Researcher: What surface does this nanobody cover on its target, a bacterial glutaredoxin? The sequences follow.

Target: MDTTQQRIIDIVKNNNVVLFVKGTEQLPMCGFSSSAISILRACGVENIFTFNVEDENVRQGIREYSNFPTFPQLYVKGEFIGGSDIMVEMYENGELQKVLNA

Starting nanobody: QVQLQESGGGLVQTGGSLRLSCKASGRTSSIRYVAWSRQAPGKQREFVASINIKFDSTYYSGSVKGRFTVSRDNAKETVYLQMNDLKPEDSAVYYCAAYSLRRVRVRGGNPWYWGRGTQVTVSS

Structure prediction before any mutation:
């Protein structure tokens, strides 16, 4: 396991809700990342660890870790949940709220 | 449960082409993404390409972009990987994987289901 994979593991294991985004902290907001943050707040999540991944090597490491190609990527309690489209679907059917409140 | 079966691997010369197939069965309506990965001897598995089942949007790793194309046939429950301009460094076992929504939310995360893999060997 390389150093990038270990960093990703440490981040997702040490924070209850992690959202990896592609951009800067000041402008994390492509429409998908903005939607993901809004959904989490609508679910009552106050402590979102938003990790802005600017380094393409780290972005590639995250894609390999989750086997998921796009950002944002949501992790809850160390488990990969999905990206913005999955979050929308799970929010609309109530499954995301169950995951976050479990 | 989702089951996946890859096919289409084989031996091909440098510059040649192959098309891999990934046939899905089981709870196929739960599938949201299908991804291709590959593993060469002595190397870690690496992401190759993926397709979003709802929107047909695709993503490719830098090493294959422009040479490989992912497509799907909904009627056949099959995703394809068209591999063109093949190089010796493309030699690997290729796996497809399906990201599926859980039917019963007993755990937080959504599962990936993996195929058994198909060997691609590109000779000089």
């Amino acid at each position: 396991m390389d150093t990038t994979q270990q960093r990703i593991i440490d981040i997702v294991k040490n924070n209850n809700v992690v959202l990896f985004v592609k951009g800067t902290e000041q402008l994390p907001m492509c429409g998908f990342s903005s939607s993901a943050i809004s959904i989490l707040r609508a679910c009552g999540v106050e402590n979102i660890f938003t990790f802005n991944v600017e380094d393409e090597n780290v972005r590639q490491g995250i894609r390999e870790y989750s086997n998921f190609p796009t950002f944002p990527q949501l992790y809850v309690k160390g488990e990969f949940i999905g990206g913005s489209d999955i979050m929308v679907e799970m929010y609309e059917n109530g499954e995301l709220q169950k995951v976050l409140n479990a | 449960q989702v089951q996946l079966q890859e096919s289409g691997g084989g031996l091909v010369q440098t510059g040649g082409s192959l098309r891999l197939s990934c046939k899905a069965s089981g709870r196929t309506s739960s599938i949201r993404y299908v991804a291709w990965s590959r593993q060469a001897p002595g190397k870690q598995r690496e992401f190759v390409a993926s397709i979003n089942i709802k929107f047909d949007s695709t993503y490719y790793s830098g090493s294959v972009k422009g040479r490989f194309t992912v497509s799907r046939d909904n009627a056949k429950e099959t995703v394809y990987l068209q591999m063109n301009d093949l190089k010796p460094e493309d030699s690997a076992v290729y796996y497809c994987a399906a990201y599926s929504l859980r039917r019963v939310r007993v755990r937080g995360g959504n599962p990936w289901y993996w195929g058994r893999g198909t060997q691609v060997t590109v000779s000089s």

Modeller: It covers a loop, a strand region and neighboring helices, where hydrophobic side chains lie among acidic ones. The binder's Tyr33 in CDR1 meets target Phe68, Asp85 and Ile86, while its CDR3 reaches from target Ser66 and Asn67 across Phe80 and Ile81 to Glu95. Numbering is sequential along each chain, not by an antibody scheme. All structures and binding outcomes here are computed rather than measured.

Researcher: The first trial is p.Ser50Glu+p.Asn52Tyr+p.Tyr99Asp+p.Arg105Asn. How does it fare?

Modeller: It is strongly disfavored by the calculation. No reliable pose emerges. Originally, binder Asn52 hydrogen-bonds to target Asp85, Tyr99 lies against Phe80 and Ile86, and Arg105 pairs with Glu95. Adding acids near an acidic surface may hurt, but no single substitution can be blamed.

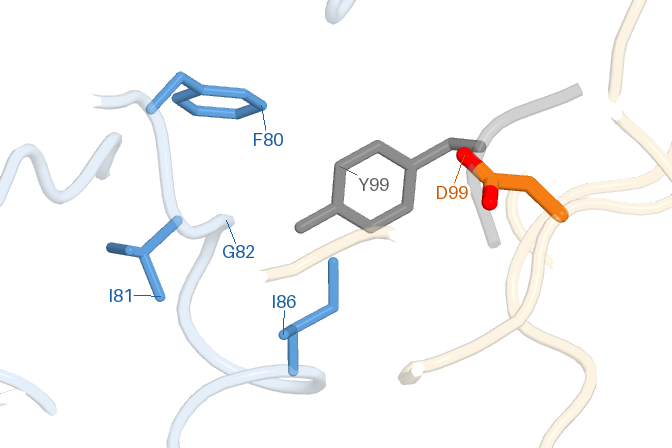
Binder p.Tyr99Asp near target Phe80, Ile81 and Ile86, with the old side chain gray, the new one orange and target residues blue. In every panel, a dashed line is a polar contact in that particular model; the description keeps to bonds found in a majority of the models.

Researcher: And p.Arg32His+p.Tyr33Asp+p.Leu101Tyr+p.Asn110Met?

Modeller: Computed binding drops sharply. The pose becomes uncertain. Binder Arg32, Tyr33 and Leu101 all rest on target Ile86 in the starting design, so this set probably disturbs a shared hydrophobic patch, along with Arg32's salt bridge to Glu89.

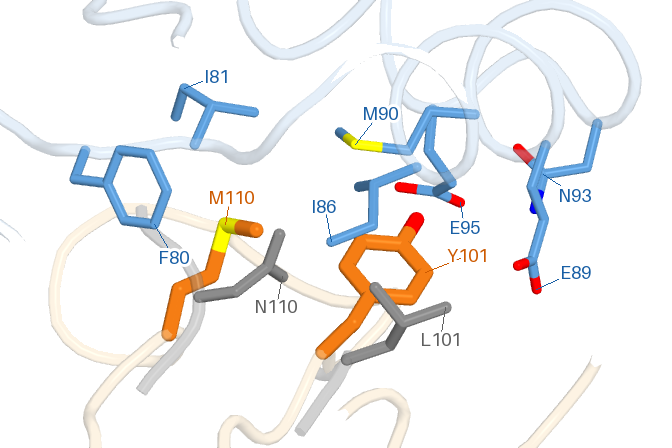
Binder p.Leu101Tyr+p.Asn110Met near target Phe80, Ile81, Ile86 and Glu89.

Researcher: What does p.Arg105Gln do alone?

Modeller: It is predicted to bind more weakly. In CDR3, arginine forms a salt bridge with target Glu95 and touches Val99, whereas neutral glutamine only grazes Glu95. Binder Arg107 and Gly109 also lose their bonds to target Glu79. The positive charge may help hold this loop in place.

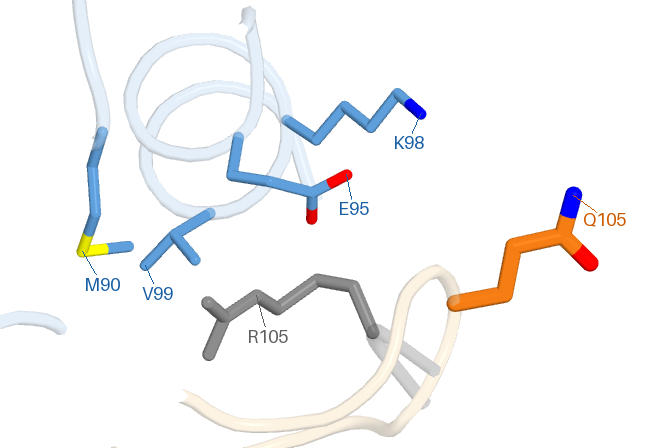
Binder p.Arg105Gln near target Glu95 and Val99.

Researcher: What about p.Gly109Glu, also in CDR3?

Modeller: This is favored by the calculation and becomes the current lead. Glycine's backbone hydrogen bond to target Glu79 disappears, as does Arg107's salt bridge there, and the glutamate makes little contact. However, binder Tyr99 and Val104 gain packing on target Ile81, and Val104 also reaches Met90. The benefit may come from the loop settling onto hydrophobic surface.

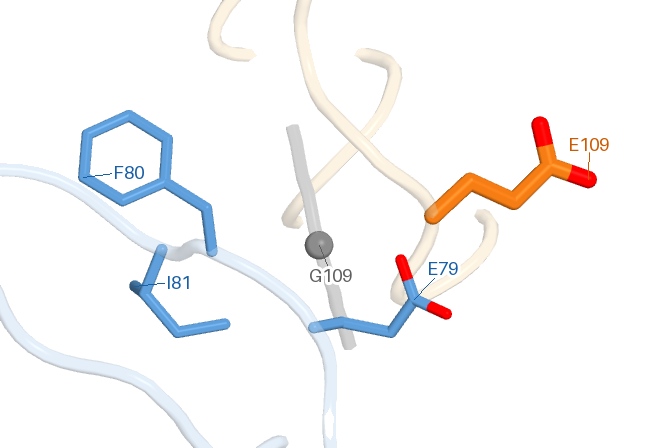
Binder p.Gly109Glu near target Glu79, Phe80 and Ile81.

Researcher: On that background, how does p.Asn52Tyr+p.Tyr99Arg+p.Pro111Gln+p.Trp112Phe do?

Modeller: It is predicted to be very harmful. No dependable complex forms in the model. In the current lead, binder Tyr99 and Pro111 cover target Phe80, Trp112 bonds to the Ser66 backbone, and Asn52 bonds to Asp85. Any of these losses could contribute.

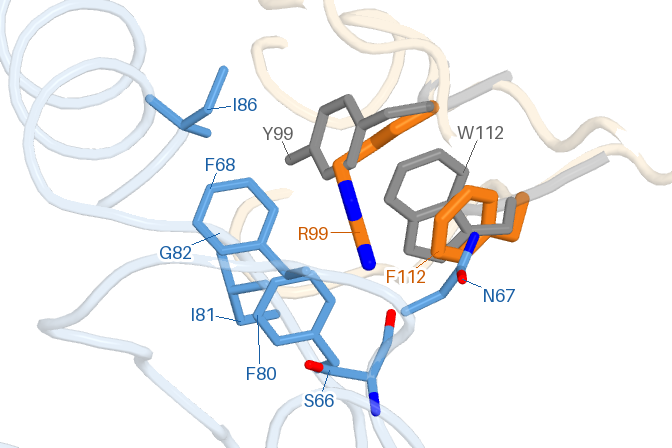
Binder p.Tyr99Arg+p.Trp112Phe, laid onto the earlier design's pose, near target Ser66, Asn67, Phe80 and Ile81.

Researcher: And p.Lys54Arg+p.Phe55Asp+p.Arg102Tyr+p.Asn110Gly?

Modeller: Computed binding goes up, and all four join the current lead. In CDR2, Arg54 makes a salt bridge to target Glu89 that lysine did not. The other new residues have no persistent contact, though binder Arg107 and Gly108 gain bonds to target Glu79. This trial cannot assign the credit.

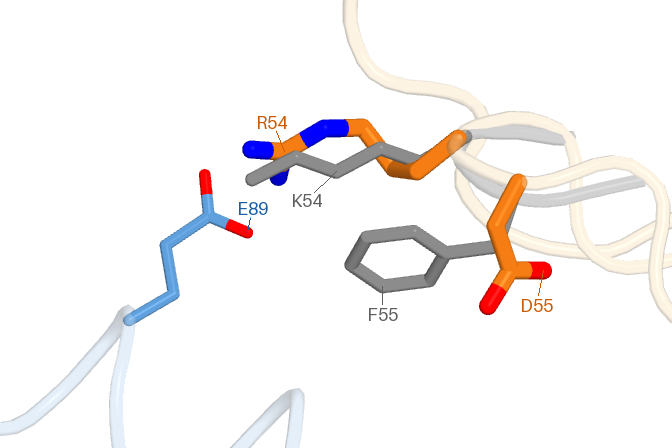
Binder p.Lys54Arg+p.Phe55Asp near target Glu89.

Researcher: What comes of p.Asp56Gly+p.Ser100Asp+p.Val104Ala+p.Val106Leu?

Modeller: The set is predicted to be harmless but no help, so it is not kept. Alanine at binder 104 gives up most of valine's packing on target Ile81 and Met90, while Tyr102 gains contact with Glu95 and Arg105 with Val99. These changes may cancel. The other substituted positions make little or no contact.

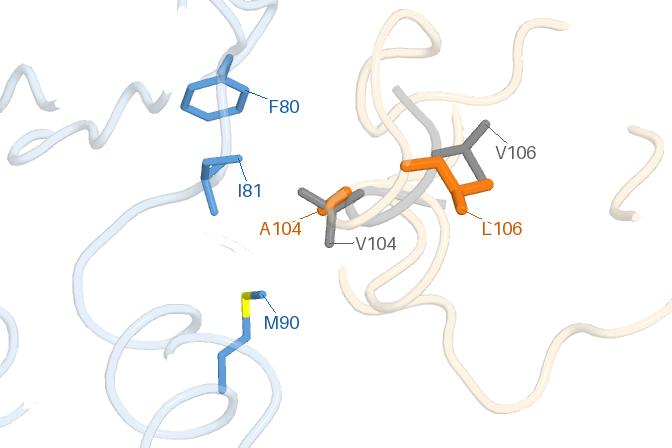
Binder p.Val104Ala+p.Val106Leu near target Phe80, Ile81 and Met90.

Researcher: How about p.Pro111Leu?

Modeller: It is expected to hurt badly. Proline sits against target Phe80, while leucine only brushes Phe80 and Ile81. The salt bridges from binder Arg105 to Glu95 and Arg107 to Glu79 vanish too. Proline's ring restricts the backbone, so it probably shapes CDR3 as well as supplying contact.

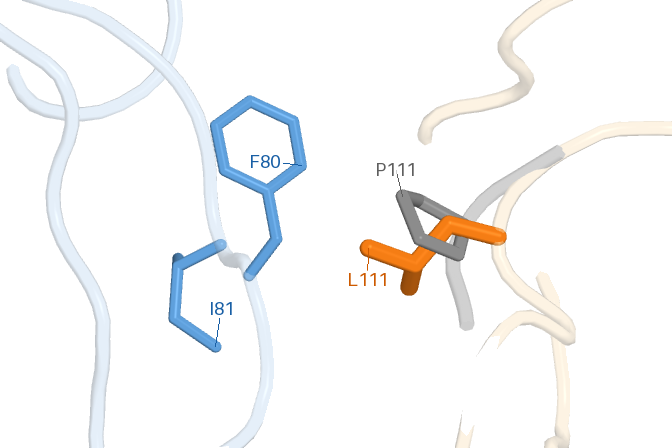
Binder p.Pro111Leu beside target Phe80 and Ile81.

Researcher: And p.Tyr59Leu, in CDR2?

Modeller: Computed binding goes down. Both side chains rest on target Pro69 and Thr70, but binder Phe47 loses a backbone hydrogen bond to Glu64. A flat ring may seat this edge better than a branched chain, though the local contacts do not explain the drop.

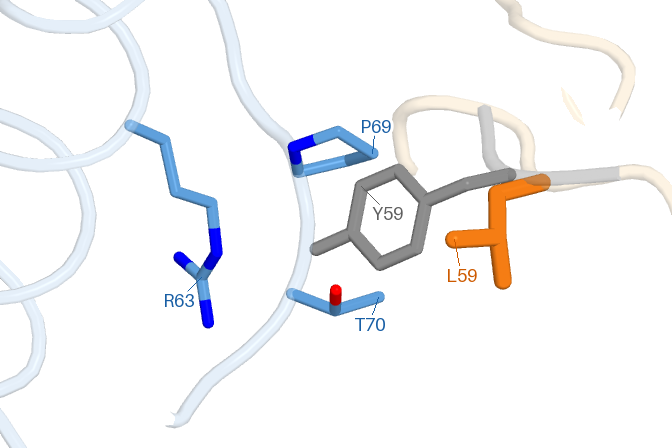
Binder p.Tyr59Leu near target Arg63, Pro69 and Thr70.

Researcher: What happens with p.Tyr99Arg by itself?

Modeller: It is predicted to bind far more weakly. The model finds no convincing pose. This CDR3 tyrosine hydrogen-bonds to the backbone of target Ile81 and lies against Ile81 and Ile86. A flexible, charged side chain seems poorly suited to that hydrophobic spot, despite the acids nearby.

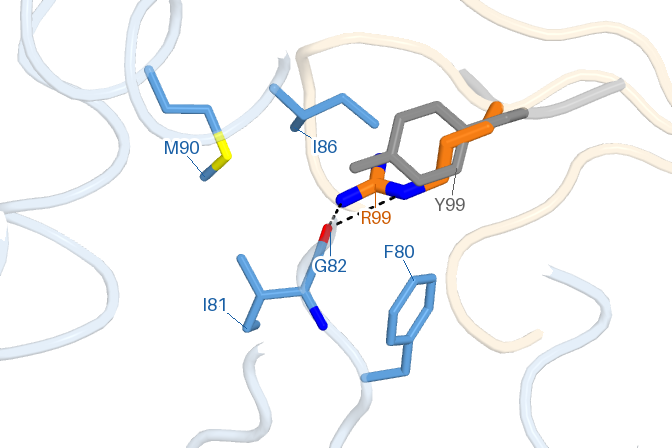
Binder p.Tyr99Arg near target Phe80, Ile81 and Ile86.

Researcher: What about the reversion p.Arg54Lys?

Modeller: Computed binding is essentially unchanged, and Arg54 stays. Lysine loses the salt bridge to target Glu89, so that bridge appears dispensable and is unlikely to explain the earlier gain alone.

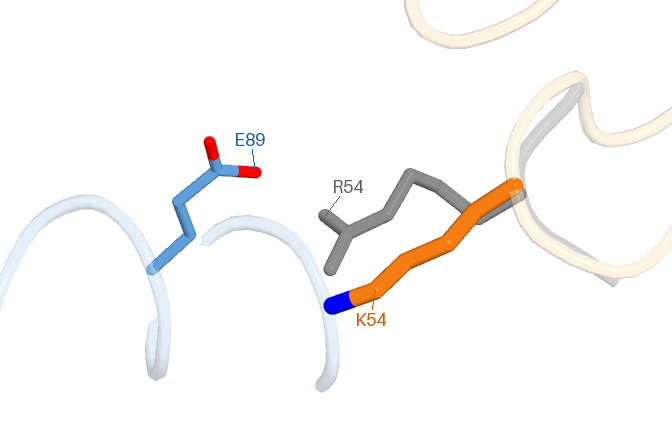
Binder p.Arg54Lys near target Glu89.

Researcher: And the reversion p.Asp55Phe?

Modeller: The calculation is indifferent, and Asp55 stays. Neither side chain keeps contact with the target. Together, these reversions point toward binder Tyr102 or Gly110 as the source of that gain, but neither is isolated.

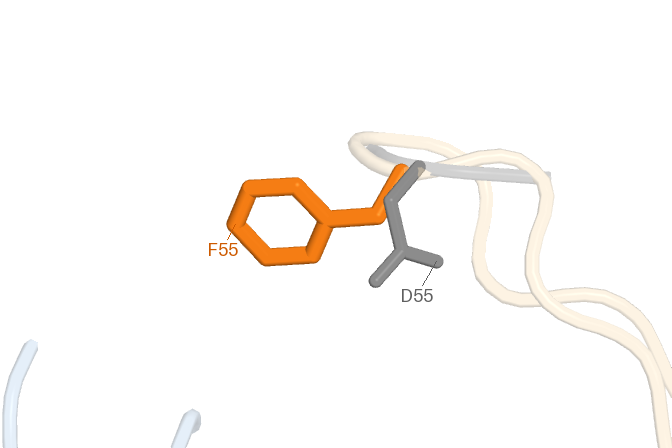
Binder p.Asp55Phe, with no target residue close enough to draw.

Researcher: How does p.Trp112His fare?

Modeller: The calculation strongly disfavors it. A well-defined pose is lost. Tryptophan, at the end of CDR3, hydrogen-bonds to the backbone of target Ser66 and spreads over Asn67 and Phe68. Histidine can also donate a hydrogen bond, but its smaller ring probably cannot offer the same reach and coverage.

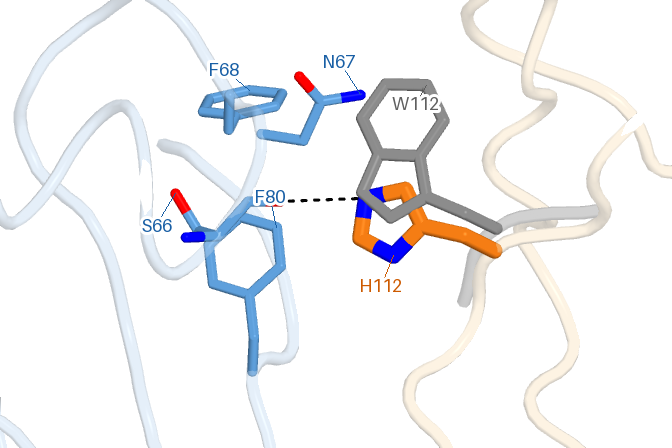
Binder p.Trp112His near target Ser66, Asn67 and Phe68.

Researcher: And p.Tyr33Val?

Modeller: A large loss of binding is predicted. The complex cannot be placed reliably. Tyrosine packs against target Phe68, Asp85 and Ile86 and hydrogen-bonds to Asp85. Valine is hydrophobic, but it is short and lacks a hydroxyl, so it likely fills neither role.

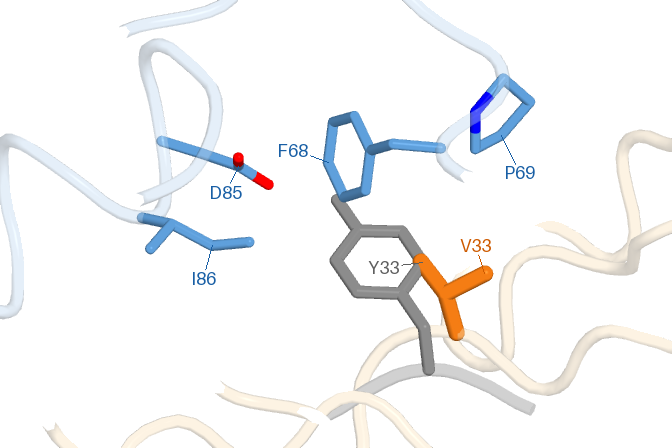
Binder p.Tyr33Val near target Phe68, Asp85 and Ile86.

Researcher: What does p.Ser50Ala do?

Modeller: It is expected to help, and it enters the current lead. Serine in CDR2 scarcely meets target Pro69, whereas alanine packs against it. A small nonpolar side chain plausibly suits the proline ring better than a hydroxyl does.

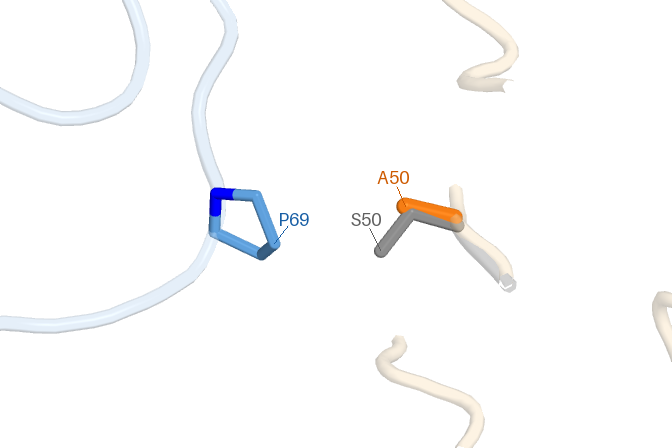
Binder p.Ser50Ala beside target Pro69.

Researcher: What about p.Tyr33Arg+p.Tyr99Asp+p.Arg105Leu+p.Glu109Gln?

Modeller: Computed binding falls steeply. There is no trustworthy pose. Both tyrosines on target Ile86 become charged residues, and the partner of Glu95 loses its charge, while binder Glu109 has no lasting contact to give up. This fits the single substitutions at 33, 99 and 105 without separating the effects.

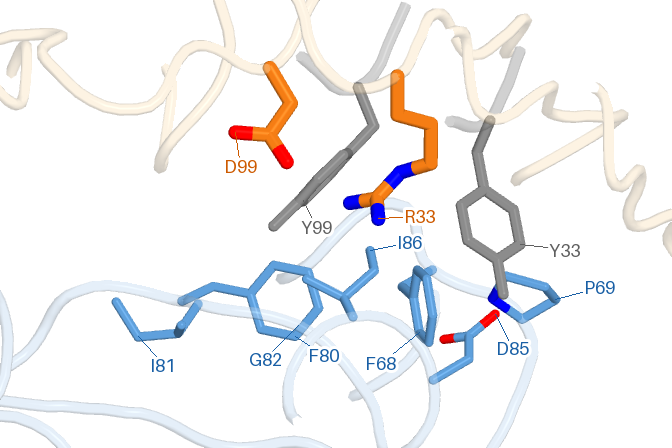
Binder p.Tyr33Arg+p.Tyr99Asp near target Phe68, Ile81, Asp85 and Ile86.

Researcher: And p.Ala35Tyr+p.Arg54Ala+p.Tyr59Phe+p.Arg105Trp?

Modeller: This is predicted to be severely harmful. The binding geometry is left unresolved. The set removes the charges that pair with target Glu89 and Glu95 from binder positions 54 and 105, and puts a large ring where Ala35 just reaches Asn67. Crowding and lost charge are both possible causes.

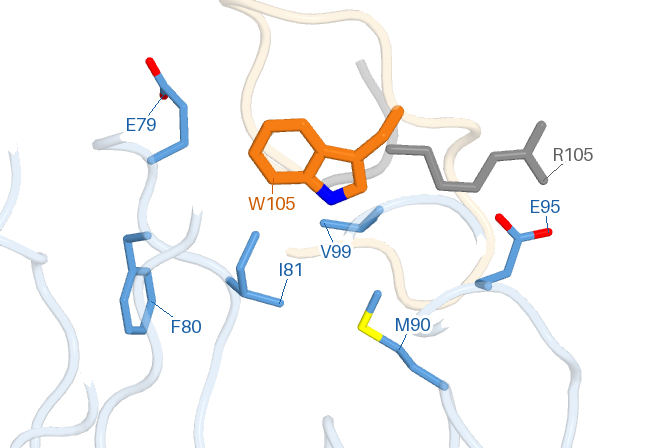
Binder p.Arg105Trp near target Met90, Glu95 and Val99.

Researcher: How does p.Gly110Arg do?

Modeller: Weaker binding is predicted. Glycine has no regular contact, and arginine only skims target Glu79. Meanwhile, binder Arg105 loses its salt bridge to Glu95 and Gly108 its hydrogen bond to Glu79. Glycine may permit a CDR3 shape that a long side chain disturbs.

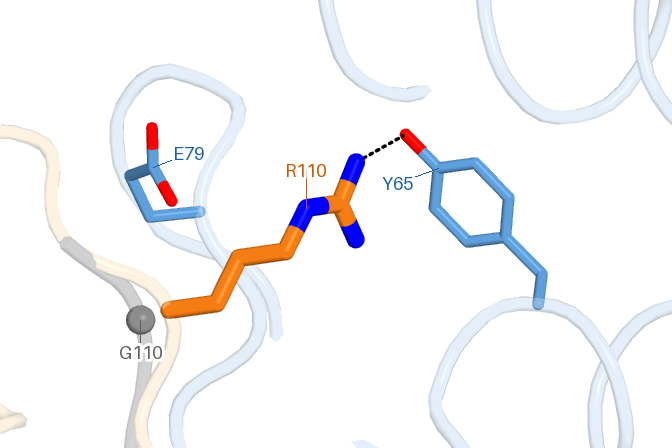
Binder p.Gly110Arg near target Tyr65 and Glu79.

Researcher: And p.Arg105Lys?

Modeller: It is predicted to be harmless, with no gain, so Arg105 stays. Lysine preserves both the packing and the salt bridge with target Glu95. Set beside the glutamine result, this suggests that positive charge matters more than arginine's particular shape.

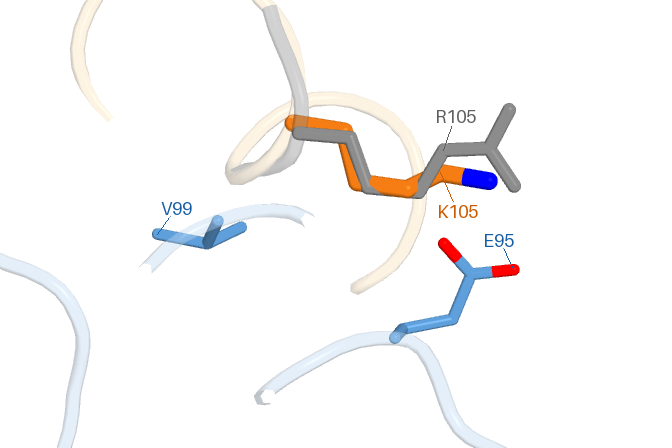
Binder p.Arg105Lys near target Glu95 and Val99.

Researcher: Which design comes out best overall?

Modeller: The one carrying p.Ser50Ala+p.Lys54Arg+p.Phe55Asp+p.Arg102Tyr+p.Gly109Glu+p.Asn110Gly. It is predicted to bind far more tightly than the start, with a confidently modelled interface.

Its sequence is: QVQLQESGGGLVQTGGSLRLSCKASGRTSSIRYVAWSRQAPGKQREFVAAINIRDDSTYYSGSVKGRFTVSRDNAKETVYLQMNDLKPEDSAVYYCAAYSLYRVRVRGEGPWYWGRGTQVTVSS

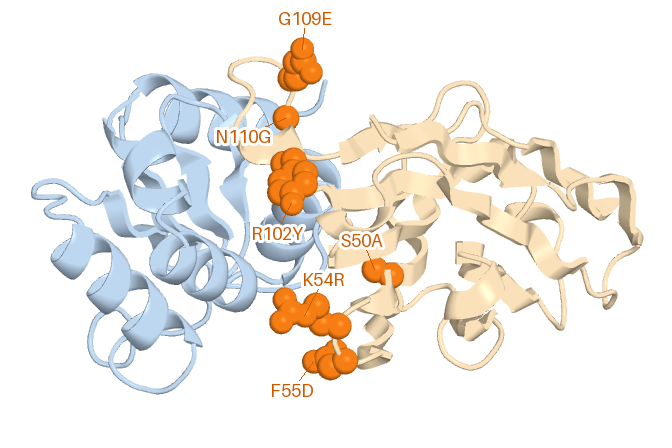
The final complex, with the target pale blue, the binder pale orange and side chains that differ from the start as orange spheres.

Researcher: What does this target want from a binder?

Modeller: The predictions favor aromatic side chains that both pack and hydrogen-bond: binder Tyr33 at target Asp85 and Ile86, Tyr99 at Ile81, and Trp112 at Ser66 through Phe68. Around target Pro69 they favor small, nonpolar Ala50, and tyrosine over leucine at 59. In CDR3 they favor Pro111 against target Phe80, arginine or lysine at 105 facing Glu95, glutamate over glycine at 109, and glycine over arginine at 110. Binder positions 54 and 55 look tolerant. The changes to avoid, by these predictions, are shrinking the aromatic anchors, putting charge on the hydrophobic patch, neutralizing position 105, and adding bulk at 110 or 111.